The target is the TonB-dependent receptor plug domain-containing protein of Arsenicibacter rosenii, possibly a single domain of it.

Target sequence: MPAYLMVVDGKVMTMDEVKKNKAIDPNTIERVDVRKNEPALVLAYGPEAANGVVFVTLKKTAVVKKDPGK

Starting antibody Fv, numbered sequentially along each chain: VH: EVQLVESGGGLVQPGGSLRLSCAASGFTLSDYDIHWVRQAPGKGLEWVAKIYTGGGSTYYADSVKGRFTISADTSKNTAYLQMNSLRAEDTAVYYCSRLDFINGIFILKYWGQGTLVTVSS VL: DIQMTQSPSSLSASVGDRVTITCRASQDIGYGLAWYQQKPGKAPKLLIYSADDLQSGVPSRFSGSRSGTDFTLTISSLQPEDFATYYCQQQSSPYPYTFGQGTKVEIK

In silico complex, binder last:
């Protein structure tokens, strides 16, 4: 299965970054918006968006988790 | 192999209490959200509660807030649902499920076989 | 909360039939919809996520589609093992997750 591009509060992330680092605590998510089959996504985000984009909106007080060891 | 096994269901009178267990194997509980979903006899699925066992954060459906408490013991790799002030409408099969991340989407993929709670006089 | 209205509540069909089940969301959820299959006495089994992505190991006769807030599960040629109840679930707002009321597919 091709991977979606993930955009968390406007920040583009790869699926590997999210999986490896547990960058998104599901409890911090306000909304998930899955977009597919929109040519404008590739125009806006490049060819990595060809299979679709997952837009994540976090709760106002939440932050995206990053790899703590970076 | 990922497995979830619910236990602790049974017959209880209205106003009573019961504690359900969700024993996890094949993965480390603290790495995942565990959700409880229930199904009244002959009815559909209703989400009940969740815990992120690594951070201890919890969330409850309005129908159970103040009566149910979700918790976990990571040393036993087990999540719990403490149910107090039980009502007839809480009669259901209770499933626990692990929230997985698949291709950018969080989804309830792995489910236990359920444990029946019957609240009856 | 996002409400999911599923139809029909039940249907009867024969082996080999094409079966369609629909689910409507009360608000825009994008492609954020999953389909589950449940057989009596068993837990739900994930079939489709993100409206049209088939879960690994699920037969290709199952497919999903979206038109706005309307979602369809299609079984192209019904098999004996497909007699079950099917549920949609919205994936857009996680607290609470909400499900359709289910569609029971019965042998004719």
């Amino acid at each position: 299965m091709p991977a979606y591009l993930m955009v968390v509060d406007g920040k583009v992330m790869t699926m590997d970054e999210v999986k490896k680092n547990k960058a998104i605590d599901p409890n911090t998510i306000e909304r998930v918006d899955v977009r597919k089959n929109e040519p404008a996504l590739v125009l806006a985000y490049g060819p990595e968006a060809a299979n679709g984009v997952v837009f994540v909106t976090l709760k106002k007080t939440a932050v995206v988790k990053k790899d703590p060891g970076k | 192999e990922v497995q979830l096994v619910e236990s602790g269901g049974g017959l209880v009178q209205p106003g009573g209490s019961l504690r359900l267990s969700c024993a996890a194997s094949g993965f480390t509980l603290s790495d995942y959200d565990i959700h409880w979903v229930r199904q009244a006899p002959g009815k559909g699925l209703e989400w009940v509660a969740k815990i992120y066992t690594g951070g201890g954060s919890t969330y409850y459906a309005d129908s159970v807030k103040g009566r149910f408490t979700i918790s976990a013991d990571t040393s036993k790799n087990t999540a719990y649902l403490q149910m107090n002030s039980l009502r007839a409408e809480d009669t259901a099969v209770y499933y626990c499920s692990r929230l997985d991340f698949i291709n950018g989407i969080f989804i309830l993929k792995y489910w236990g076989q359920g444990t029946l709670v019957t609240v009856s006089s | 909360d996002i409400q999911m209205t599923q139809s029909p509540s039940s249907l009867s069909a024969s082996v080999g039939d094409r079966v369609t089940i629909t689910c409507r969301a009360s608000q825009d959820i994008g492609y954020g919809l999953a389909w589950y299959q449940q057989k009596p006495g068993k837990a739900p089994k994930l079939l489709i996520y993100s409206a049209d992505d088939l879960q690994s190991g699920v037969p290709s006769r199952f497919s999903g589609s979206r038109s706005g807030t309307d979602f369809t599960l299609t079984i192209s040629s019904l098999q004996p093992e497909d007699f079950a109840t099917y549920y949609c679930q919205q994936q857009s707002s996680p607290y609470p997750y909400t499900f359709g009321q289910g569609t029971k597919v019965e042998i004719k």

All structures and effects on binding described here are computed predictions, not laboratory measurements.

## Variant 1: heavy 106

Alanine goes in place of heavy Phe106, a CDR-H3 residue resting against target Ile24, Pro26 and Ile29. Under this swap, predicted affinity moves downward, and the starting design remains the current lead. No reliable pose emerges, but a methyl group probably cannot cover the hydrophobic patch that the ring does.

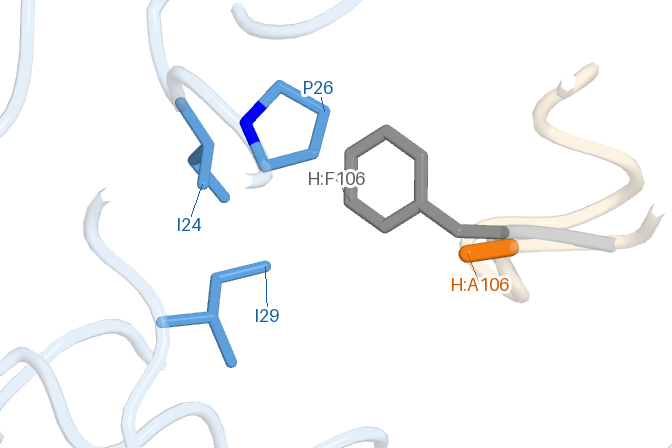
Alanine in place of heavy Phe106, overlaid on the earlier pose by target Ile24, Pro26 and Ile29, with the old side chain gray, the new orange and the target blue. Here and below, any dashes link polar atoms that lie close in one sampled model; the discussion ignores those that don't recur across predictions.

## Variant 2: light 31

Arginine goes in place of light Tyr31 in CDR-L1. The tyrosine pairs backbone to backbone with target Val34, lies against Val34 and Lys36, and hydrogen-bonds to Asn37. This variant's predicted binding is weaker than the current lead's. Its pose is uncertain, though trading a flat ring for a flexible cation beside target Lys36 is plausibly unfavorable.

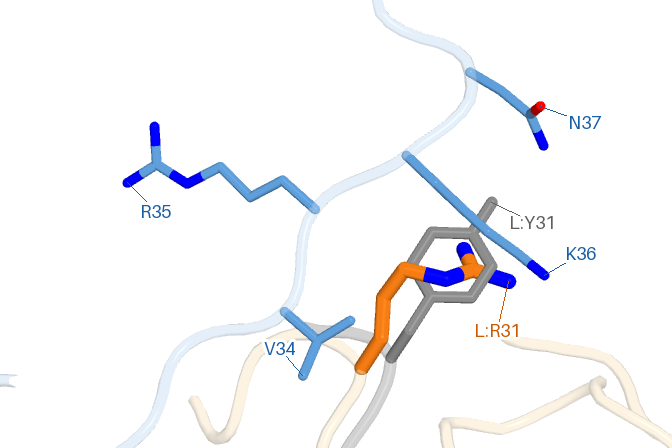
Arginine in place of light Tyr31, with target Val34 through Asn37.

## Variant 3: heavy 33

Glycine goes in place of heavy Asp33 in CDR-H1, which touches target Pro26 and sits near the like charge of Asp25. Grafting it onto the current lead leaves the modelled grip about unchanged, and it is not kept. Glycine makes no lasting contact, and heavy Lys50 loses its hydrogen bond to target Asn27. Those losses may offset any relief from repulsion.

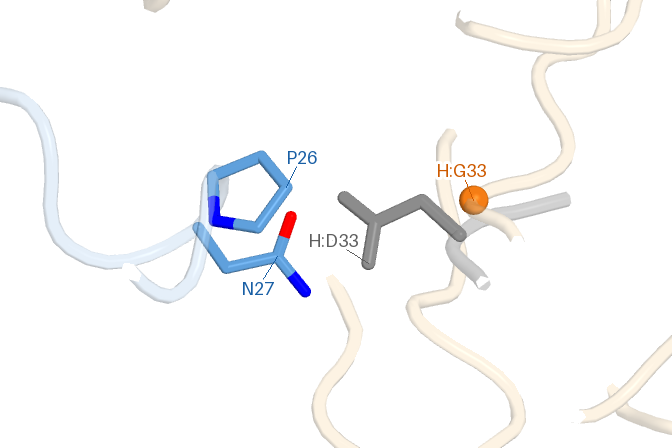
Glycine in place of heavy Asp33, with target Pro26 and Asn27.

## Variant 4: heavy 59 and 101, light 29 and 53

This variant has methionine in place of heavy Tyr59, alanine in place of heavy Phe101, and prolines in place of light Ile29 and Asp53. Tyr59 and Ile29 only graze target Asn27 and Arg31, respectively. Phe101 covers target Met6 and Val18, while Asp53 hydrogen-bonds to target Tyr4 and forms a salt bridge with Lys36.

The swaps render the binder less sticky in the prediction and are dropped. The model cannot place it confidently. Lost packing, lost charge pairing or proline-strained loops could each be responsible.

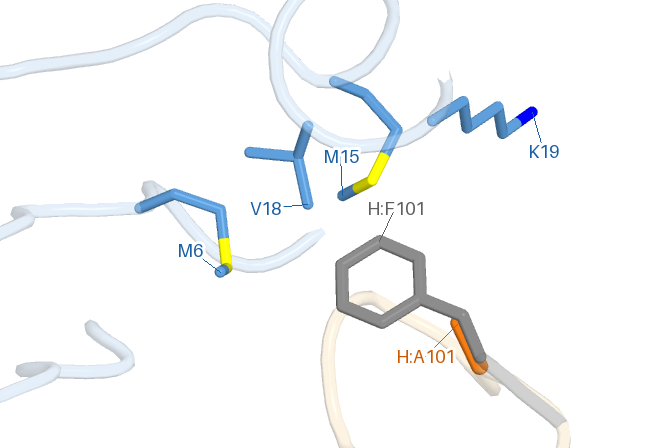
Alanine in place of heavy Phe101, with target Met6, Met15, Val18 and Lys19.

## Variant 5: light 94

Lysine goes in place of light Pro94, which sits against target Ile29 from CDR-L3. Predicted affinity moves downward, so the proline stays. There is no dependable pose to inspect, but proline's compact, nonpolar ring may both suit the isoleucine and hold the loop in shape.

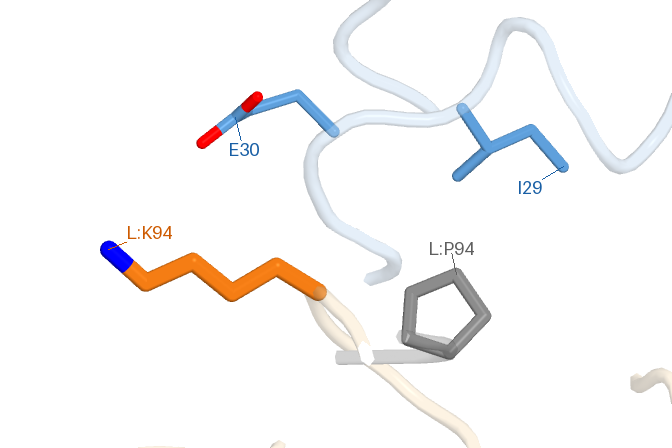
Lysine in place of light Pro94, overlaid on the earlier pose by target Ile29 and Glu30.

## Variant 6: heavy 103

Tryptophan goes in place of heavy Asn103, a CDR-H3 residue lying against target Tyr4. The variant's computed binding is weaker than that of the current lead. The model settles on no clear pose, so a poor fit of the bulky indole near the target's N-terminus is only a guess.

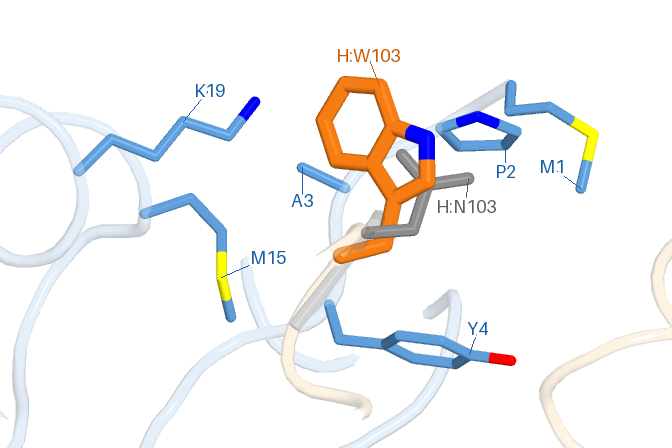
Tryptophan in place of heavy Asn103, overlaid on the earlier pose by target Met1 through Tyr4, Met15 and Lys19.

## Variant 7: heavy 57

Arginine goes in place of heavy Ser57 in CDR-H2, which touches and hydrogen-bonds to target Asn27. Grafting it on improves the predicted grip, and this variant becomes the current lead.

Arginine keeps the packing on Asn27 without the hydrogen bond. Heavy Asn103 gains contact with target Met1, while heavy Asp33 and Ile105 leave target Pro26 and Val54, respectively. Attraction to nearby target Asp25 may explain the gain, although no salt bridge appears in this structure.

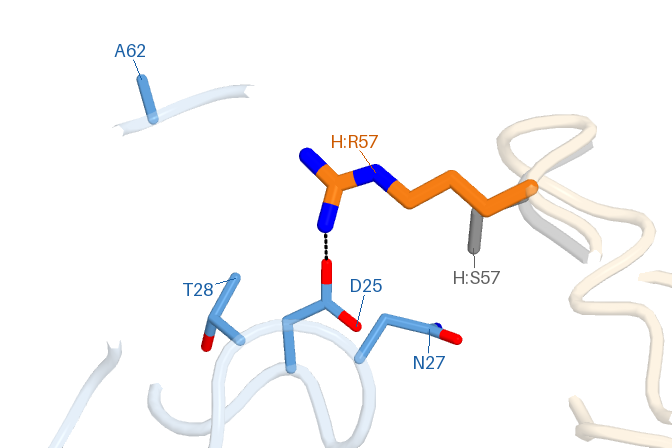
Arginine in place of heavy Ser57, with target Asp25, Asn27 and Thr28.

## Variant 8: heavy 103

Threonine goes in place of heavy Asn103, which now touches target Met1 and hydrogen-bonds to the backbone of Pro2. The swap is predicted to render the binder less sticky and is dropped.

Threonine merely brushes target Tyr4 and Met15, and added packing elsewhere, on target Pro26, Asp25 and Tyr4, does not compensate. Since tryptophan also fares worse, asparagine's particular reach and amide group seem to suit this spot.

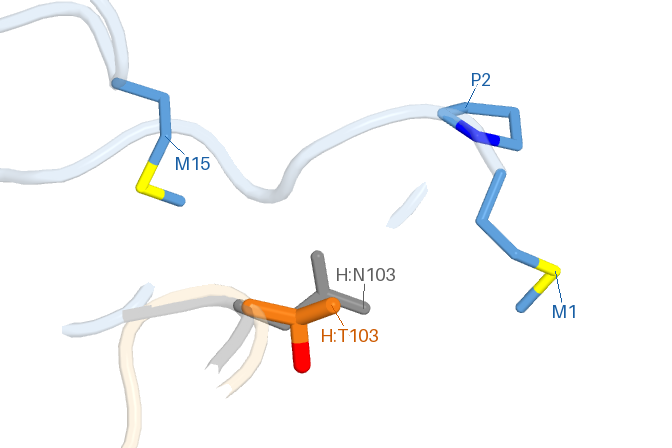
Threonine in place of heavy Asn103, with target Met1, Pro2 and Met15.

## Variant 9: heavy 52, light 31, 92 and 95

Arginine goes in place of heavy Tyr52, asparagine in place of light Tyr31, aspartate in place of light Ser92 and leucine in place of light Tyr95. Tyr31 and Ser92 bond to the target backbone at Val34 and Val32, respectively. Tyr52 skims target Asn27, and Tyr95 skims Pro26, Asn27 and Lys59.

Under these swaps, predicted affinity falls steeply, and none is kept. No trustworthy pose results. Disturbing both contacts with the target strand is a likely cause, but the swaps cannot be separated.

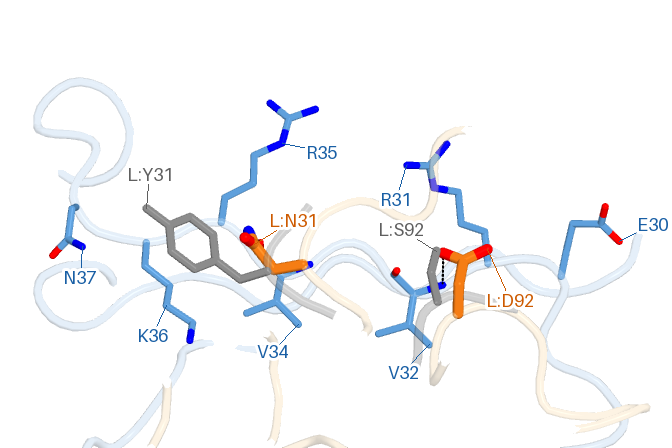
Asparagine in place of light Tyr31 and aspartate in place of light Ser92, with target Arg31, Val32 and Val34 through Asn37.

## Variant 10: light 30

Tyrosine goes in place of light Gly30, a CDR-L1 residue in faint contact with target Asp33 and Val34. This variant's predicted binding is far stronger than the current lead's, and it takes over.

The ring lies against target Asp33 and Arg35, whose side chains project from the same face of the strand. It probably covers surface that glycine leaves bare, and an aromatic ring with a hydroxyl suits such charged neighbors.

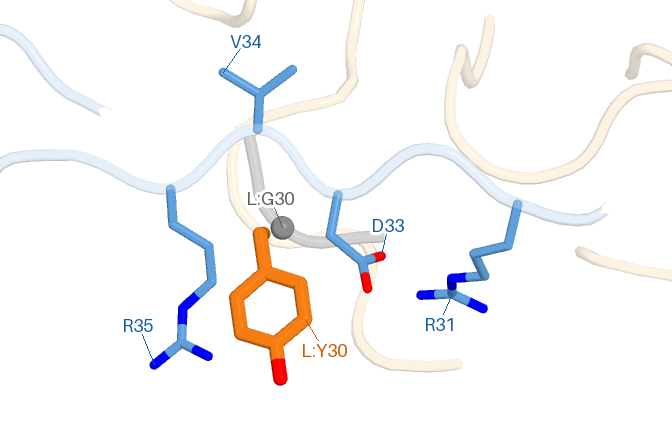
Tyrosine in place of light Gly30, with target Arg31, Asp33, Val34 and Arg35.

## Variant 11: light 53

Isoleucine goes in place of light Asp53, the CDR-L2 residue that hydrogen-bonds to target Tyr4 and pairs with the charge of Lys36. Grafting it on greatly loosens the modelled grip, and the current lead stands.

Isoleucine hardly reaches either residue, and heavy Phe101 comes away from target Met15, Val18 and Lys19. With these neighbors, removing the polar bonds appears to unsettle distant packing too.

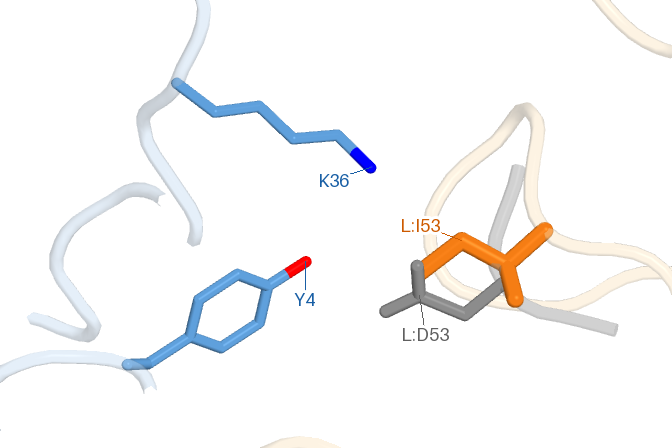
Isoleucine in place of light Asp53, with target Tyr4 and Lys36.

## Variant 12: heavy 109

Leucine goes in place of heavy Lys109, a CDR-H3 residue with no persistent target contact. The binder is predicted to be about as sticky as before, and the swap is not kept. Leucine also stays clear of the target, which likely explains the indifference.

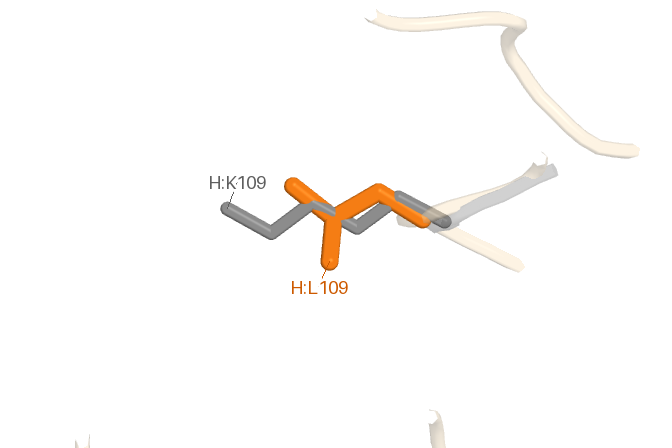
Leucine in place of heavy Lys109, with no target residue near enough to draw.

## Variant 13: heavy 59, light 50, 53 and 91

Arginine goes in place of heavy Tyr59, threonine in place of light Ser50, isoleucine in place of light Asp53 and aspartate in place of light Gln91. Tyr59 hydrogen-bonds to target Lys59, Ser50 bonds through the backbone to target Lys36, Asp53 holds target Tyr4 and Lys36, and Gln91 grazes target Val32. Predicted affinity moves upward, and all four swaps enter the current lead.

Thr50 keeps the backbone bond, hydrogen-bonds to target Tyr4 and nestles against Tyr4 and Val34. Arg59 bonds to the backbone of target Asn27, despite the like charge of target Lys59 nearby, and light Tyr95 gains packing on Asn27. Ile53 and Asp91 make only slight contact. Because Ile53 alone is so costly, Thr50 may be taking over the hold on Tyr4, but no single swap can be credited.

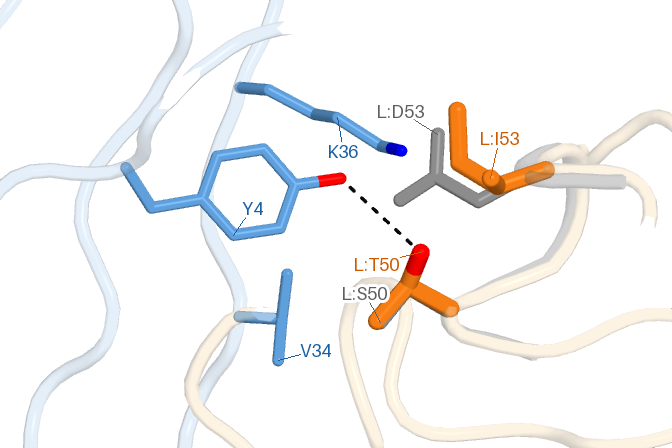
Threonine in place of light Ser50 and isoleucine in place of light Asp53, with target Tyr4, Val34 and Lys36.

## Variant 14: light 92

Tryptophan goes in place of light Ser92 in CDR-L3. The serine hydrogen-bonds to target Arg31 and holds the Val32 backbone through both its own backbone and its hydroxyl. The variant's predicted binding is far weaker than the current lead's.

The pose shifts and tryptophan finds no stable contact. Light Asp28 loses target Arg31, heavy Phe101 loses Lys19 and heavy Asn103 loses Met1. The indole probably cannot fit where the loop meets the strand.

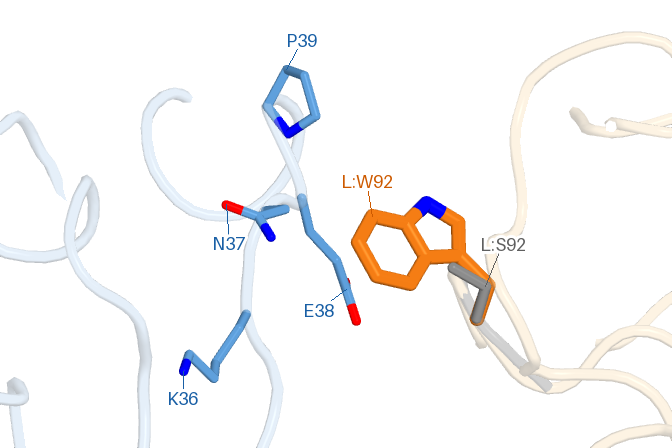
Tryptophan in place of light Ser92, with the old binder overlaid on the new pose by target Lys36 through Pro39.

## Variant 15: light 30, 31, 49 and 94

On the light chain, asparagine goes in place of Tyr30, tryptophans in place of Tyr31 and framework Tyr49, and leucine in place of Pro94. Tyr30 covers target Asp33 and Arg35, Tyr31 engages Val34, Lys36 and Asn37, Tyr49 brushes Met1, and Pro94 meets Ile29. Grafting these on sharply loosens the predicted grip, and they are dropped.

Asn30 hydrogen-bonds to target Asp33 and still touches Arg35. Trp31 keeps the backbone pairing but loses the Asn37 bond. Trp49 packs against target Met1 and Pro2, and Leu94 reaches Pro26 as well as Ile29. Heavy Lys50 and Arg59 trade their hydrogen bonds to target Asn27 for packing. Lost polar bonds and the missing Tyr30 ring may matter, but the contacts do not clearly explain so large a drop.

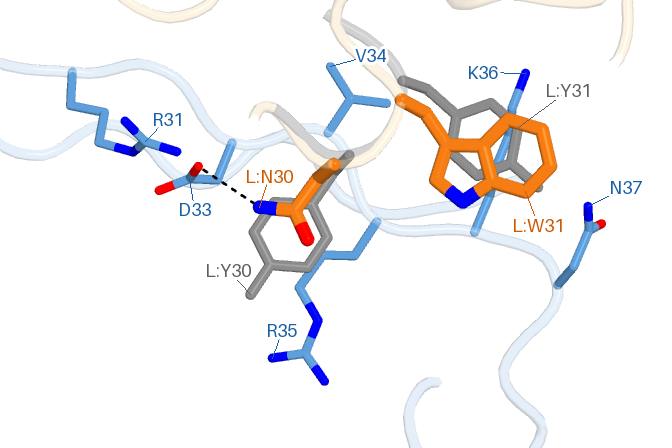
Tryptophan in place of light Tyr31 and asparagine in place of light Tyr30, with target Asp33 through Asn37.

## Variant 16: heavy 104

Phenylalanine goes in place of heavy Gly104 in CDR-H3, which skims target Met6, Met15 and Val54. The swap renders the binder less sticky in the model and is not kept.

The ring contacts target Ala3, Tyr4, Met6 and Met15, and some packing appears elsewhere, but heavy Phe101 loses target Lys19 and heavy Asn103 loses Tyr4. The loop may need glycine's flexibility, or the ring may crowd its neighbors.

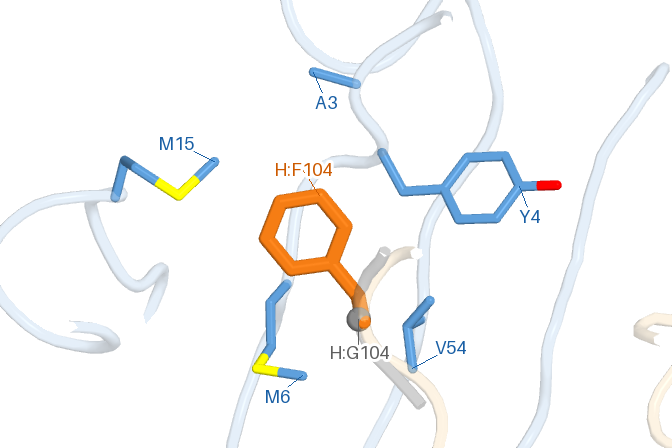
Phenylalanine in place of heavy Gly104, with target Ala3, Tyr4, Met6, Met15 and Val54.

## Variant 17: light 32, 91, 92 and 95

On the light chain, serine goes in place of Gly32, asparagine in place of Asp91, aspartate in place of Ser92 and histidine in place of Tyr95. Gly32 and Asp91 graze target Val34 and Val32, respectively. Ser92 bonds to target Arg31 and Val32, while Tyr95 lies against target Pro26 and Asn27 and bonds to the Pro26 backbone. Predicted affinity moves downward, and the current lead stands.

Ser32 adds hydrogen bonds to the backbone of target Val32 and Val34, and Asn91 remains marginal. His95 turns to target Lys59 and the Ile29 backbone. Asp92 keeps the backbone pairing but loses serine's other hydrogen bonds and sits near the like charge of target Asp33, a plausible but unisolated cause.

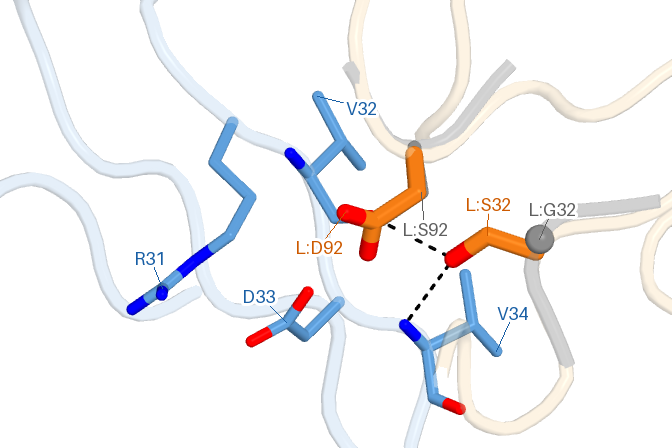
Aspartate in place of light Ser92 and serine in place of light Gly32, with target Arg31 through Val34.

## Variant 18: heavy 58 and 106, light 52 and 95

Glutamine goes in place of heavy Thr58, isoleucine in place of heavy Phe106, serine in place of light Asp52 and histidine in place of light Tyr95. Thr58 brushes target Asn27, and Phe106 covers target Ile24, Pro26 and Ile29. Asp52 forms a salt bridge with target Lys36, and Tyr95 holds target Pro26 and Asn27.

This variant's predicted binding is far weaker than the current lead's, and its pose is unresolved. Shrinking two aromatics around target Pro26 while removing the remaining salt bridge to Lys36 probably costs too much at once.

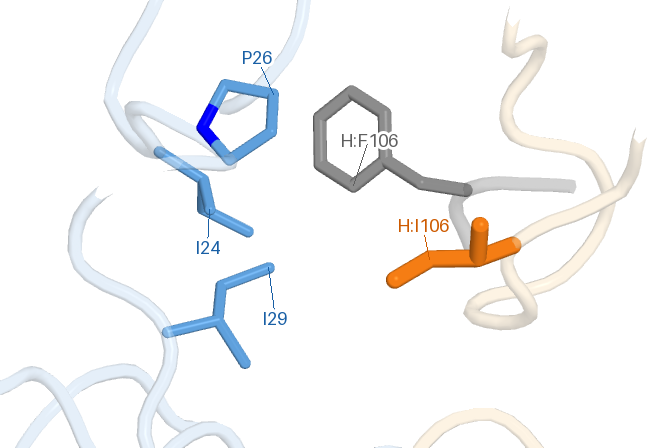
Isoleucine in place of heavy Phe106, overlaid on the earlier pose by target Ile24, Pro26 and Ile29.

## What the target wants

The best design is variant 13, with a confidently modelled interface and far stronger predicted binding than the start. It carries heavy Arg57 and Arg59, and light Tyr30, Thr50, Ile53 and Asp91.

Its sequence: VH: EVQLVESGGGLVQPGGSLRLSCAASGFTLSDYDIHWVRQAPGKGLEWVAKIYTGGGRTRYADSVKGRFTISADTSKNTAYLQMNSLRAEDTAVYYCSRLDFINGIFILKYWGQGTLVTVSS VL: DIQMTQSPSSLSASVGDRVTITCRASQDIYYGLAWYQQKPGKAPKLLIYTADILQSGVPSRFSGSRSGTDFTLTISSLQPEDFATYYCQQDSSPYPYTFGQGTKVEIK

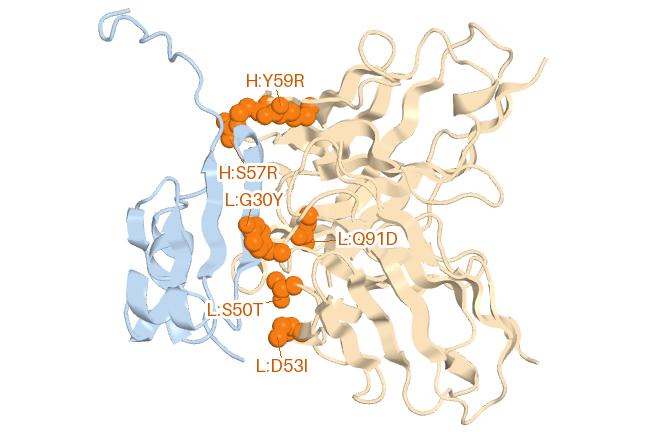
The final complex, with the target pale blue, the binder pale orange and side chains that differ from the start as orange spheres.

Along the target strand from Arg31 to Arg35, the predictions favor backbone pairing through light Tyr31 and a small hydroxyl residue at light 92. Tyrosine at light 30, covering target Asp33 and Arg35, gives the largest predicted gain from a single swap. Just beyond, target Lys36 pairs with acidic light Asp52, and target Tyr4 appears to want a hydrogen-bond partner, whether light Asp53 or Thr50.

Around target Ile24, Pro26 and Ile29, the predictions favor rings: heavy Phe106, light Pro94 and probably light Tyr95. They also favor arginine at heavy 57, which forms a salt bridge with target Asp25 in the final model, while heavy Lys50 and Arg59 hydrogen-bond to target Asn27. Heavy Phe101 covers target Met15, Val18 and Lys19, though it is never tested alone, and asparagine is preferred at heavy 103, beside target Met1 and Tyr4.

The predictions disfavor bulky rings at light 92 and heavy 103 or 104, positive charge at light 31 or 94, a shrunken heavy 106, and removing light Asp53 with no other change. An acid at light 92 is also suspect. Added contacts are not enough in themselves: the favored swaps extend the interface while sparing the strand pairing and the aromatic packing around target Pro26.